Designing an antibody Fv against a bacterial antibiotic biosynthesis monooxygenase

The starting design is an antibody Fv, a paired heavy and light variable domain, modelled against a mostly helical patch of a bacterial antibiotic biosynthesis monooxygenase. Nothing here has been tested at the bench: all structures and binding effects are computed.

Target, possibly one domain of the protein: MTAYNVVRMRVKEGREQDFIDRNWQVDPELMKGLKRISIVSTGDRNYCLIGEWEDAEAIAGAGPIMISALDTFRDTLEDLGLGTGVTEAMSGEAVIVGYGKGESP

Starting design: VH: EVQLQQSGPELEKPGASVKISCKASGYTFTDYMMNWVKQSNGKSLEWIGNIFLPKDRISYNQKFKGRATLTVDKSSSTAYMQLKSLTSEDSAVYYCARGRRPADAFVYWGQGTTLTVSS VL: DIQMTQSPASLSASVGETVTITCRASKNIGYLLAWYQQKQGKSPQLLVYNAAYLAEGVPSRFSGSGSGTQFSLKINSLQPEDFGSYYCQHGEITSVTFGGGTKLEIK

The predicted pose of the binder on its target:
Amino acid sequence: MTAYNVVRMRVKEGREQDFIDRNWQVDPELMKGLKRISIVSTGDRNYCLIGEWEDAEAIAGAGPIMISALDTFRDTLEDLGLGTGVTEAMSGEAVIVGYGKGESP
Amino acid sequence: EVQLQQSGPELEKPGASVKISCKASGYTFTDYMMNWVKQSNGKSLEWIGNIFLPKDRISYNQKFKGRATLTVDKSSSTAYMQLKSLTSEDSAVYYCARGRRPADAFVYWGQGTTLTVSS
Amino acid sequence: DIQMTQSPASLSASVGETVTITCRASKNIGYLLAWYQQKQGKSPQLLVYNAAYLAEGVPSRFSGSGSGTQFSLKINSLQPEDFGSYYCQHGEITSVTFGGGTKLEIK
Repeated sequence: MTAYNVVRMRVKEGREQDFIDRNWQVDPELMKGLKRISIVSTGDRNYCLIGEWEDAEAIAGAGPIMISALDTFRDTLEDLGLGTGVTEAMSGEAVIVGYGKGESP
Repeated sequence: EVQLQQSGPELEKPGASVKISCKASGYTFTDYMMNWVKQSNGKSLEWIGNIFLPKDRISYNQKFKGRATLTVDKSSSTAYMQLKSLTSEDSAVYYCARGRRPADAFVYWGQGTTLTVSS
Repeated sequence: DIQMTQSPASLSASVGETVTITCRASKNIGYLLAWYQQKQGKSPQLLVYNAAYLAEGVPSRFSGSGSGTQFSLKINSLQPEDFGSYYCQHGEITSVTFGGGTKLEIK
């Protein structure tokens, strides 16, 4: 069953270009079962990484690689507060999948 | 096939300038960064700088900043590296190199251009 | 700036032996490490990217490992065509650093 992860981050003042640059170097092919990844700017130096995966097992199995990827740009990120460190992550299986006009599974 | 064709060997005097070319073919030139690397005889490789073409941004190794100038001609898919105020320490083989992805390890290398600086 | 400390600087080995070359980064660089081979008179060639992944056409006797600050290139069952120089590299878009190199000589 297709699964997703979402990782929220806030980039330090003056470091957004560094964050983007280092994320150009993150290789999605290293993450077994990853179908698509997007990094979305949501304003005020906030970003969301959105991953689409073959299943939830693929997300769990990619943990070490995702941490290693984070290490390449961790210094560009602010601590989010409340003891969560520099990322706020969530994941789960899709319960509904819809396709837009011109898209196909 | 991806190819990086560099200009031929250069012989220059101290104080002169040189401009080395790297003509790219077999891929969309503006989708990848282009790097320049110096190799002195028997010494380690030194990165000179790059142009990250997707964003048209140039970065230099601080050691070469002010002496090296990186440019491109997008219409001919050609990258250039100019080095001025030459000294004998600039005698080396110079390479252009393209990443595996837009910003990744260098999978394609030019054949190298030998620069000799002597009086 | 990130320093890459590569060792040994030179290595002599016989065909059929297994050799290991190491590279240490001065800070945590995750998996952003590549290995290159350079044969005499030729351009460098990519062997390993992202610490552990073989480039296209590289024989399986080559393997890369490590993450963070400690990395290794291993060559199993050394062949005559493996002699030459080996370099590790850490690269970001704005900064690239090569290790000092290892000259591998085949007896």

Binder residues carry the prefix H: (heavy) or L: (light), and unprefixed residues belong to the target. Numbering runs sequentially along each chain, not by an antibody scheme.

At the outset, H:F52 and H:A103 rest against W24. H:R57 forms a salt bridge with D21, and H:R100 and H:R101 do so with the loop residue D27, which also has the like-charged H:D104 nearby. In CDR-L3, L:E92 pairs with R22, while the backbones of L:G91 and L:I93 hydrogen-bond to Q25. CDR-L1 lies along S68, A69, D71 and T72, and CDR-L2 covers L30. Each round mutates the incumbent, the best design so far, and is compared with it.

What does H:R57K+L:Y31L+L:Y53F do in round 1?

Prediction: Computed binding goes down, and the starting design stays. H:R57 touched Q17 and paired with D21, L:Y53 lay on L30, and L:Y31 spanned L30, S68 and A69 while hydrogen-bonding to the D27 backbone. The variant has no reliable pose. A shorter cation, a lost ring or the missing hydroxyls could each be responsible.

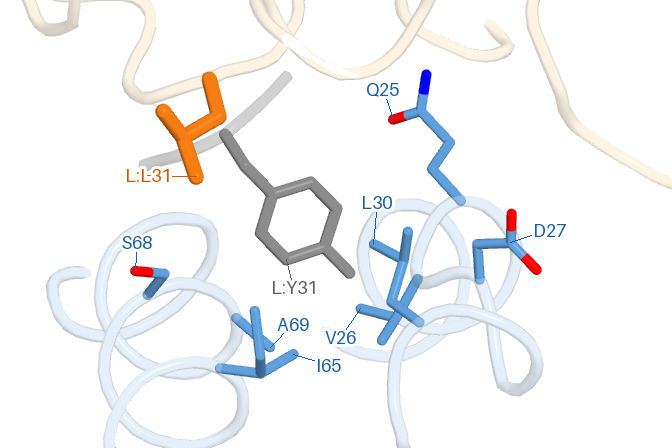
L:Y31L near target D27, L30, S68 and A69, with the old side chain gray, the new one orange and target residues blue. In every panel, a dashed line is a polar contact in that particular model; the discussion ignores those that don't recur across predictions.

How does H:P54I+H:P102Y+L:G30H fare in round 2?

Prediction: It is expected to be a stronger binder and becomes the incumbent. The prolines, in CDR-H2 and CDR-H3, made little or no contact, whereas H:I54 and H:Y102 both pack against W24. L:H30 settles on D71 and T72, which the glycine only grazed. L:Y31 gains T72 and L:I93 gains W24, though L:N28 leaves D71 and H:R101 stops packing on D27. Burying more of the tryptophan plausibly helps, but no mutation can be credited alone.

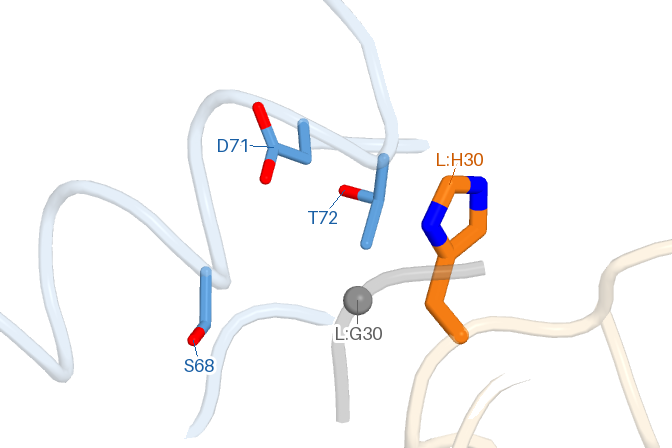
L:G30H beside target S68, D71 and T72.

What follows from L:N50F, in CDR-L2, in round 3?

Prediction: Computed binding goes down sharply, so the mutation is dropped. The asparagine lay against L30. Phenylalanine might seem a natural partner for leucine, yet no dependable pose emerges. The ring may be too bulky or too nonpolar for a spot close to D27.

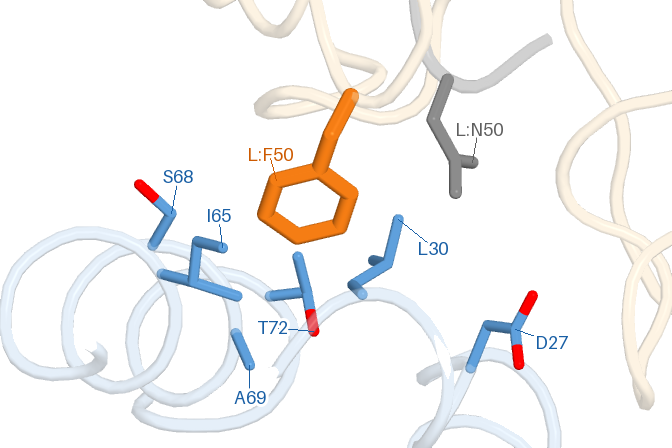
L:N50F with target D27, L30, I65 and S68.

Round 4 tries H:F52L in CDR-H2. What happens?

Prediction: The variant is far inferior by the score and is discarded. H:F52 packed against W24, and with leucine the model cannot place the binder confidently. Hydrophobicity alone seems insufficient here, and the broad, flat ring probably matters.

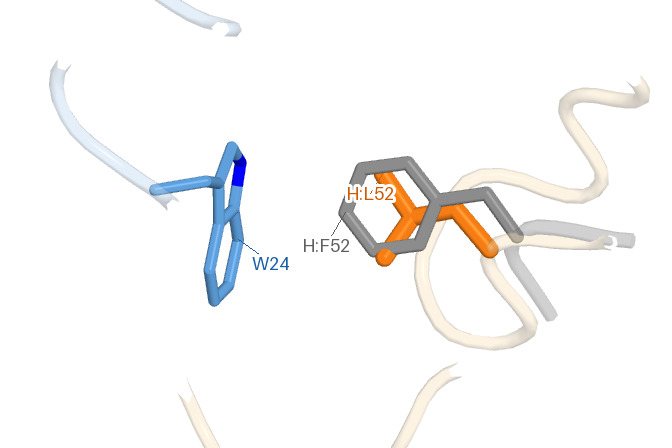
H:F52L next to target W24.

What is the effect of L:L32V, in CDR-L1, in round 5?

Prediction: A much weaker binder is expected, and the incumbent holds. By now the leucine only brushes Q25, so its contacts do not explain why the pose becomes uncertain. Valine is shorter and branches next to the backbone, which may leave a gap or disturb the loop.

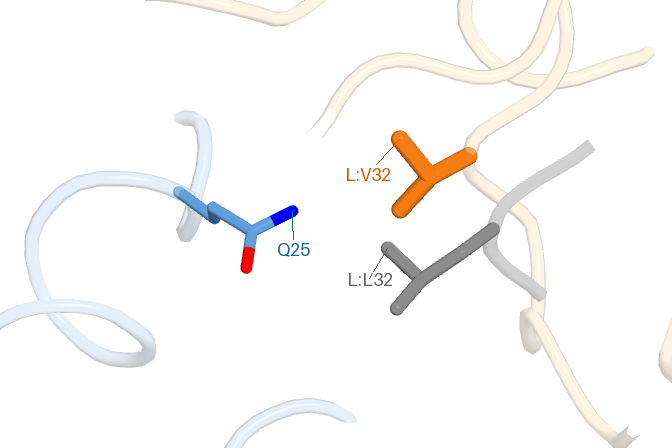
L:L32V near target Q25.

Where does H:Y102D lead in round 6?

Prediction: Computed binding goes down steeply, and the tyrosine is kept. Its ring lay against W24, while the aspartate variant finds no convincing pose. Losing that surface and adding negative charge near D27 are both likely costs.

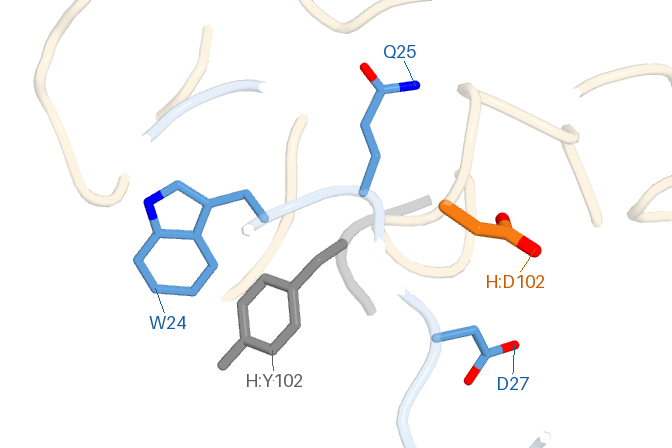
H:Y102D laid onto the earlier design's pose, with target W24, Q25 and D27.

What comes of H:R100K+L:L32F in round 7?

Prediction: The pair is superior by the score and is carried forward. H:K100 keeps the arginine's salt bridges to D27 and E29. Where leucine barely reached Q25, L:F32 packs against R22, Q25 and T72, although L:H30 loses D71 and L:Y31 loses A69. A ring spanning two stretches of the target is the more visible change, but neither mutation is tested alone.

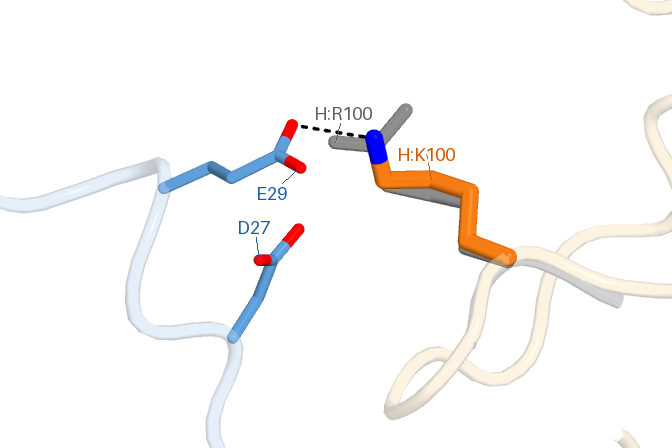
H:R100K with target D27 and E29.

How does H:I54V+L:H30R compare in round 8?

Prediction: It is expected to be a far weaker binder and is set aside. H:I54 lay on W24 and L:H30 on T72, and the new pose is too uncertain to read. Valine may fall short of the tryptophan, or arginine may fit poorly beside R22 despite the nearby acid D71.

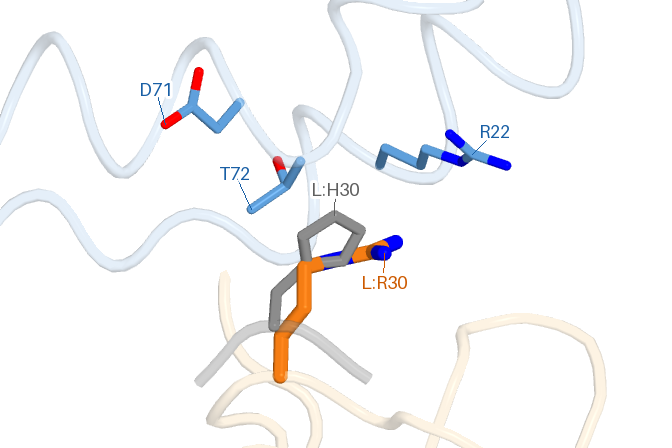
L:H30R among target R22, D71 and T72.

What about the framework mutation L:Y49W in round 9?

Prediction: Computed binding is about level, so the incumbent stays. The tyrosine only skimmed D27 and L30, and the larger tryptophan packs against both. There is evidently room here, but added contact does not guarantee a predicted gain.

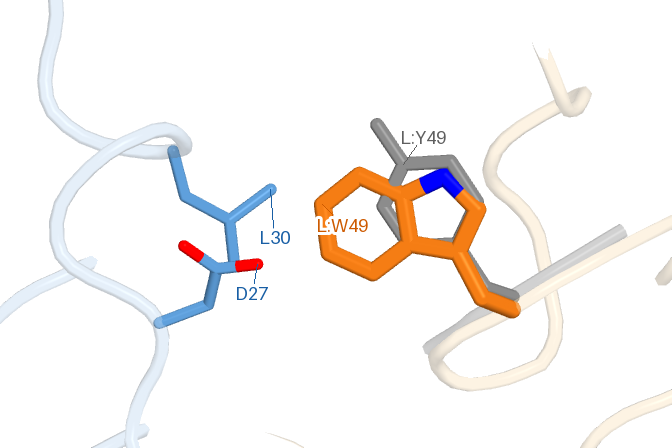
L:Y49W beside target D27 and L30.

What does round 10 show for H:Y102F?

Prediction: The two designs are roughly tied by the score, and tyrosine remains. Either ring packs against W24 and P28. Read alongside the aspartate result, this suggests that the ring is useful and its hydroxyl dispensable.

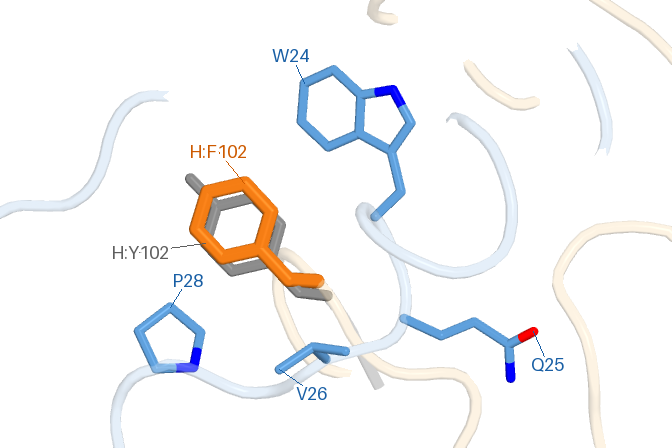
H:Y102F with target W24 and P28.

How does round 11 go with H:K100R+L:H30V?

Prediction: Computed binding goes down heavily, and neither mutation is retained. H:K100 paired with D27 and E29, and L:H30 touched T72, but the variant has no trustworthy pose. Arginine made the same salt bridges in an earlier incumbent, so suspicion leans toward the valine, without proof.

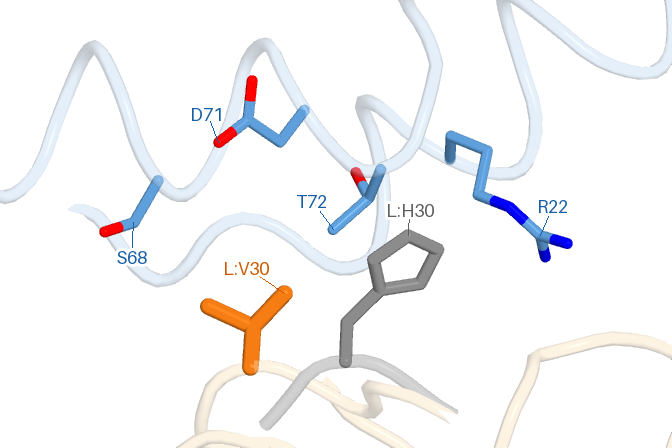
L:H30V near target R22, S68, D71 and T72.

What results from H:R57K+H:A103E+L:G91T in round 12?

Prediction: The trio is greatly inferior by the score and is rejected. Beforehand, H:R57 paired with D21, H:A103 grazed Q25 and the L:G91 backbone hydrogen-bonded to Q25. No firm pose remains. Glutamate brings another acid toward D27, threonine may crowd a spot that glycine fits, and lysine may reach D21 less well. These effects cannot be separated.

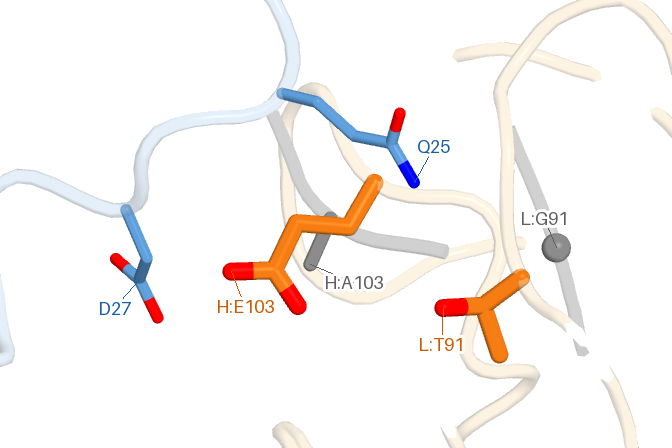
H:A103E and L:G91T with target Q25 and D27.

And H:I54W+L:F32L+L:E92H, in round 13?

Prediction: This is expected to be a much weaker binder, leaving the incumbent in place. The mutations alter H:I54 on W24, the L:F32 ring on R22, Q25 and T72, and L:E92, which paired with R22 and touched Q25. With no reliable pose, crowding by tryptophan, the smaller leucine and the loss of the acid all remain possible causes.

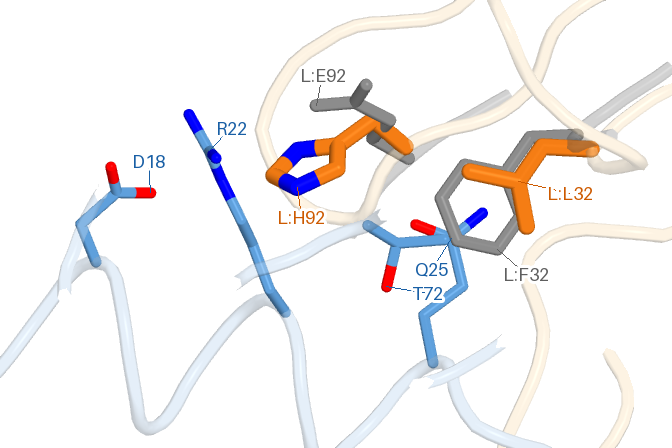
L:F32L and L:E92H with target R22, Q25 and T72.

What does L:Y31F+L:Y53D bring in round 14?

Prediction: Computed binding goes down, and both tyrosines stay. L:F31 preserves the packing on S68 and T72 and adds L30, while L:D53 hardly reaches L30, which L:Y53 covered. Putting a short acid beside a hydrophobic residue looks the likelier cost, though the missing L:Y31 hydroxyl could contribute.

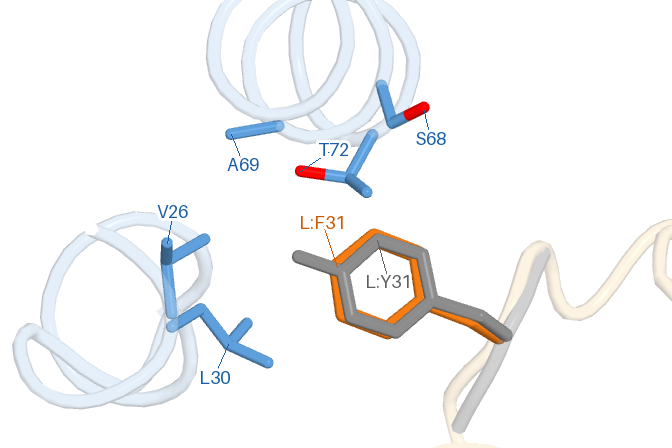
L:Y31F with target L30, S68, A69 and T72.

How does H:F52Y+H:Y102V+L:Y53T turn out in round 15?

Prediction: It is inferior by the score and is not adopted. H:Y52 and H:V102 only brush W24, where their predecessors packed. The valine also loses P28, and L:T53 barely meets L30. New hydrogen bonds appear, from H:R101 to the W24 and V26 backbones and from L:N50 to D27, but they apparently cannot offset the thinner packing.

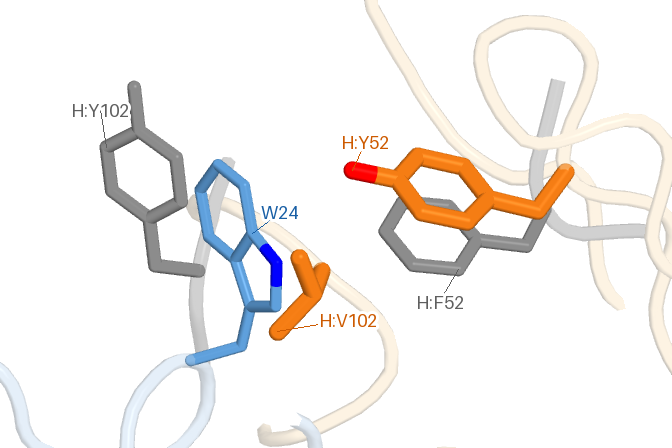
H:Y102V and H:F52Y beside target W24, with the old binder laid onto the new pose.

What happens with L:I93P, in CDR-L3, in round 16?

Prediction: A weaker binder is expected, so isoleucine stays. It packed against D21 and W24, and proline keeps only D21. Reduced cover of the tryptophan is a plausible reason. Proline also restricts the loop and has no backbone NH to donate.

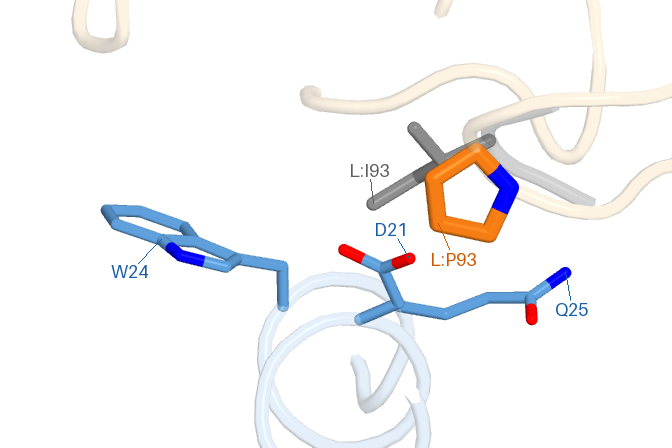
L:I93P with target D21, W24 and Q25.

What does H:D104M, in CDR-H3, do in round 17?

Prediction: Computed binding goes up, and this becomes the incumbent. Both side chains merely graze Q25, so direct contact does not explain the gain. Elsewhere, backbone hydrogen bonds form from H:R101 to W24 and from L:I93 to Q25, and L:Y49 packs on L30. H:K55 leaves W24, and H:K100 loses both salt bridges. Removing an acid that began close to D27 may ease repulsion or let the loop resettle.

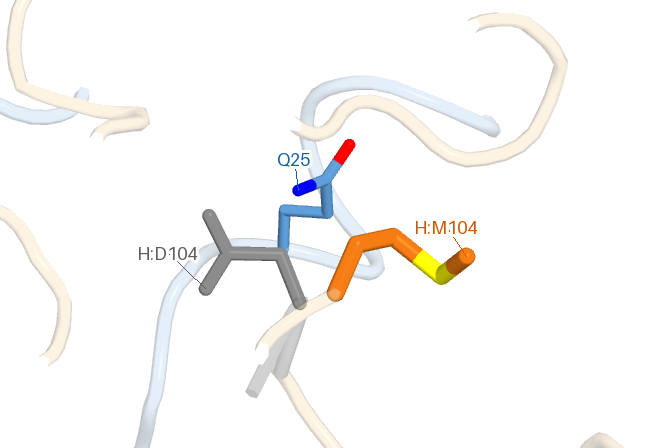
H:D104M near target Q25.

The round 17 design is the best overall. It carries H:P54I+H:R100K+H:P102Y+H:D104M+L:G30H+L:L32F, is far superior to the start by the score, and has a confidently modelled interface.

Final design: VH: EVQLQQSGPELEKPGASVKISCKASGYTFTDYMMNWVKQSNGKSLEWIGNIFLIKDRISYNQKFKGRATLTVDKSSSTAYMQLKSLTSEDSAVYYCARGKRYAMAFVYWGQGTTLTVSS VL: DIQMTQSPASLSASVGETVTITCRASKNIHYFLAWYQQKQGKSPQLLVYNAAYLAEGVPSRFSGSGSGTQFSLKINSLQPEDFGSYYCQHGEITSVTFGGGTKLEIK

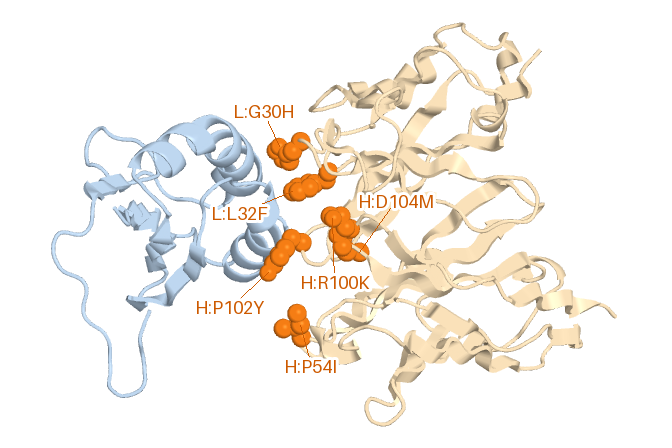
The whole final complex, with the target pale blue, the binder pale orange and side chains that differ from the start as orange spheres.

What does this target want from a binder?

The predictions favor close hydrophobic cover of W24, with phenylalanine at H:52 and isoleucine at H:54 and L:93. H:102 suits either tyrosine or phenylalanine, and its ring ends up against D27 and P28. On the light chain, the favored design sets L:H30, L:Y31 and L:F32 along T72, with the last also on Q25, and covers L30 with L:Y49 and L:Y53. Several of these were changed only in groups, so their individual worth is uncertain.

The polar anchors in the favored pose are the salt bridges from H:R57 to D21 and L:E92 to R22, and the backbone hydrogen bonds from L:G91 and L:I93 to Q25 and H:R101 to W24. Salt bridges to D27 and E29 appear dispensable, and methionine is preferred to aspartate at H:104.

The predictions disfavor acids in CDR-H3 near D27, phenylalanine at L:50, leucine at H:52, valine at L:32 and proline at L:93. Light contact does not make a side chain safe to shrink, and extra bulk does not always improve computed binding.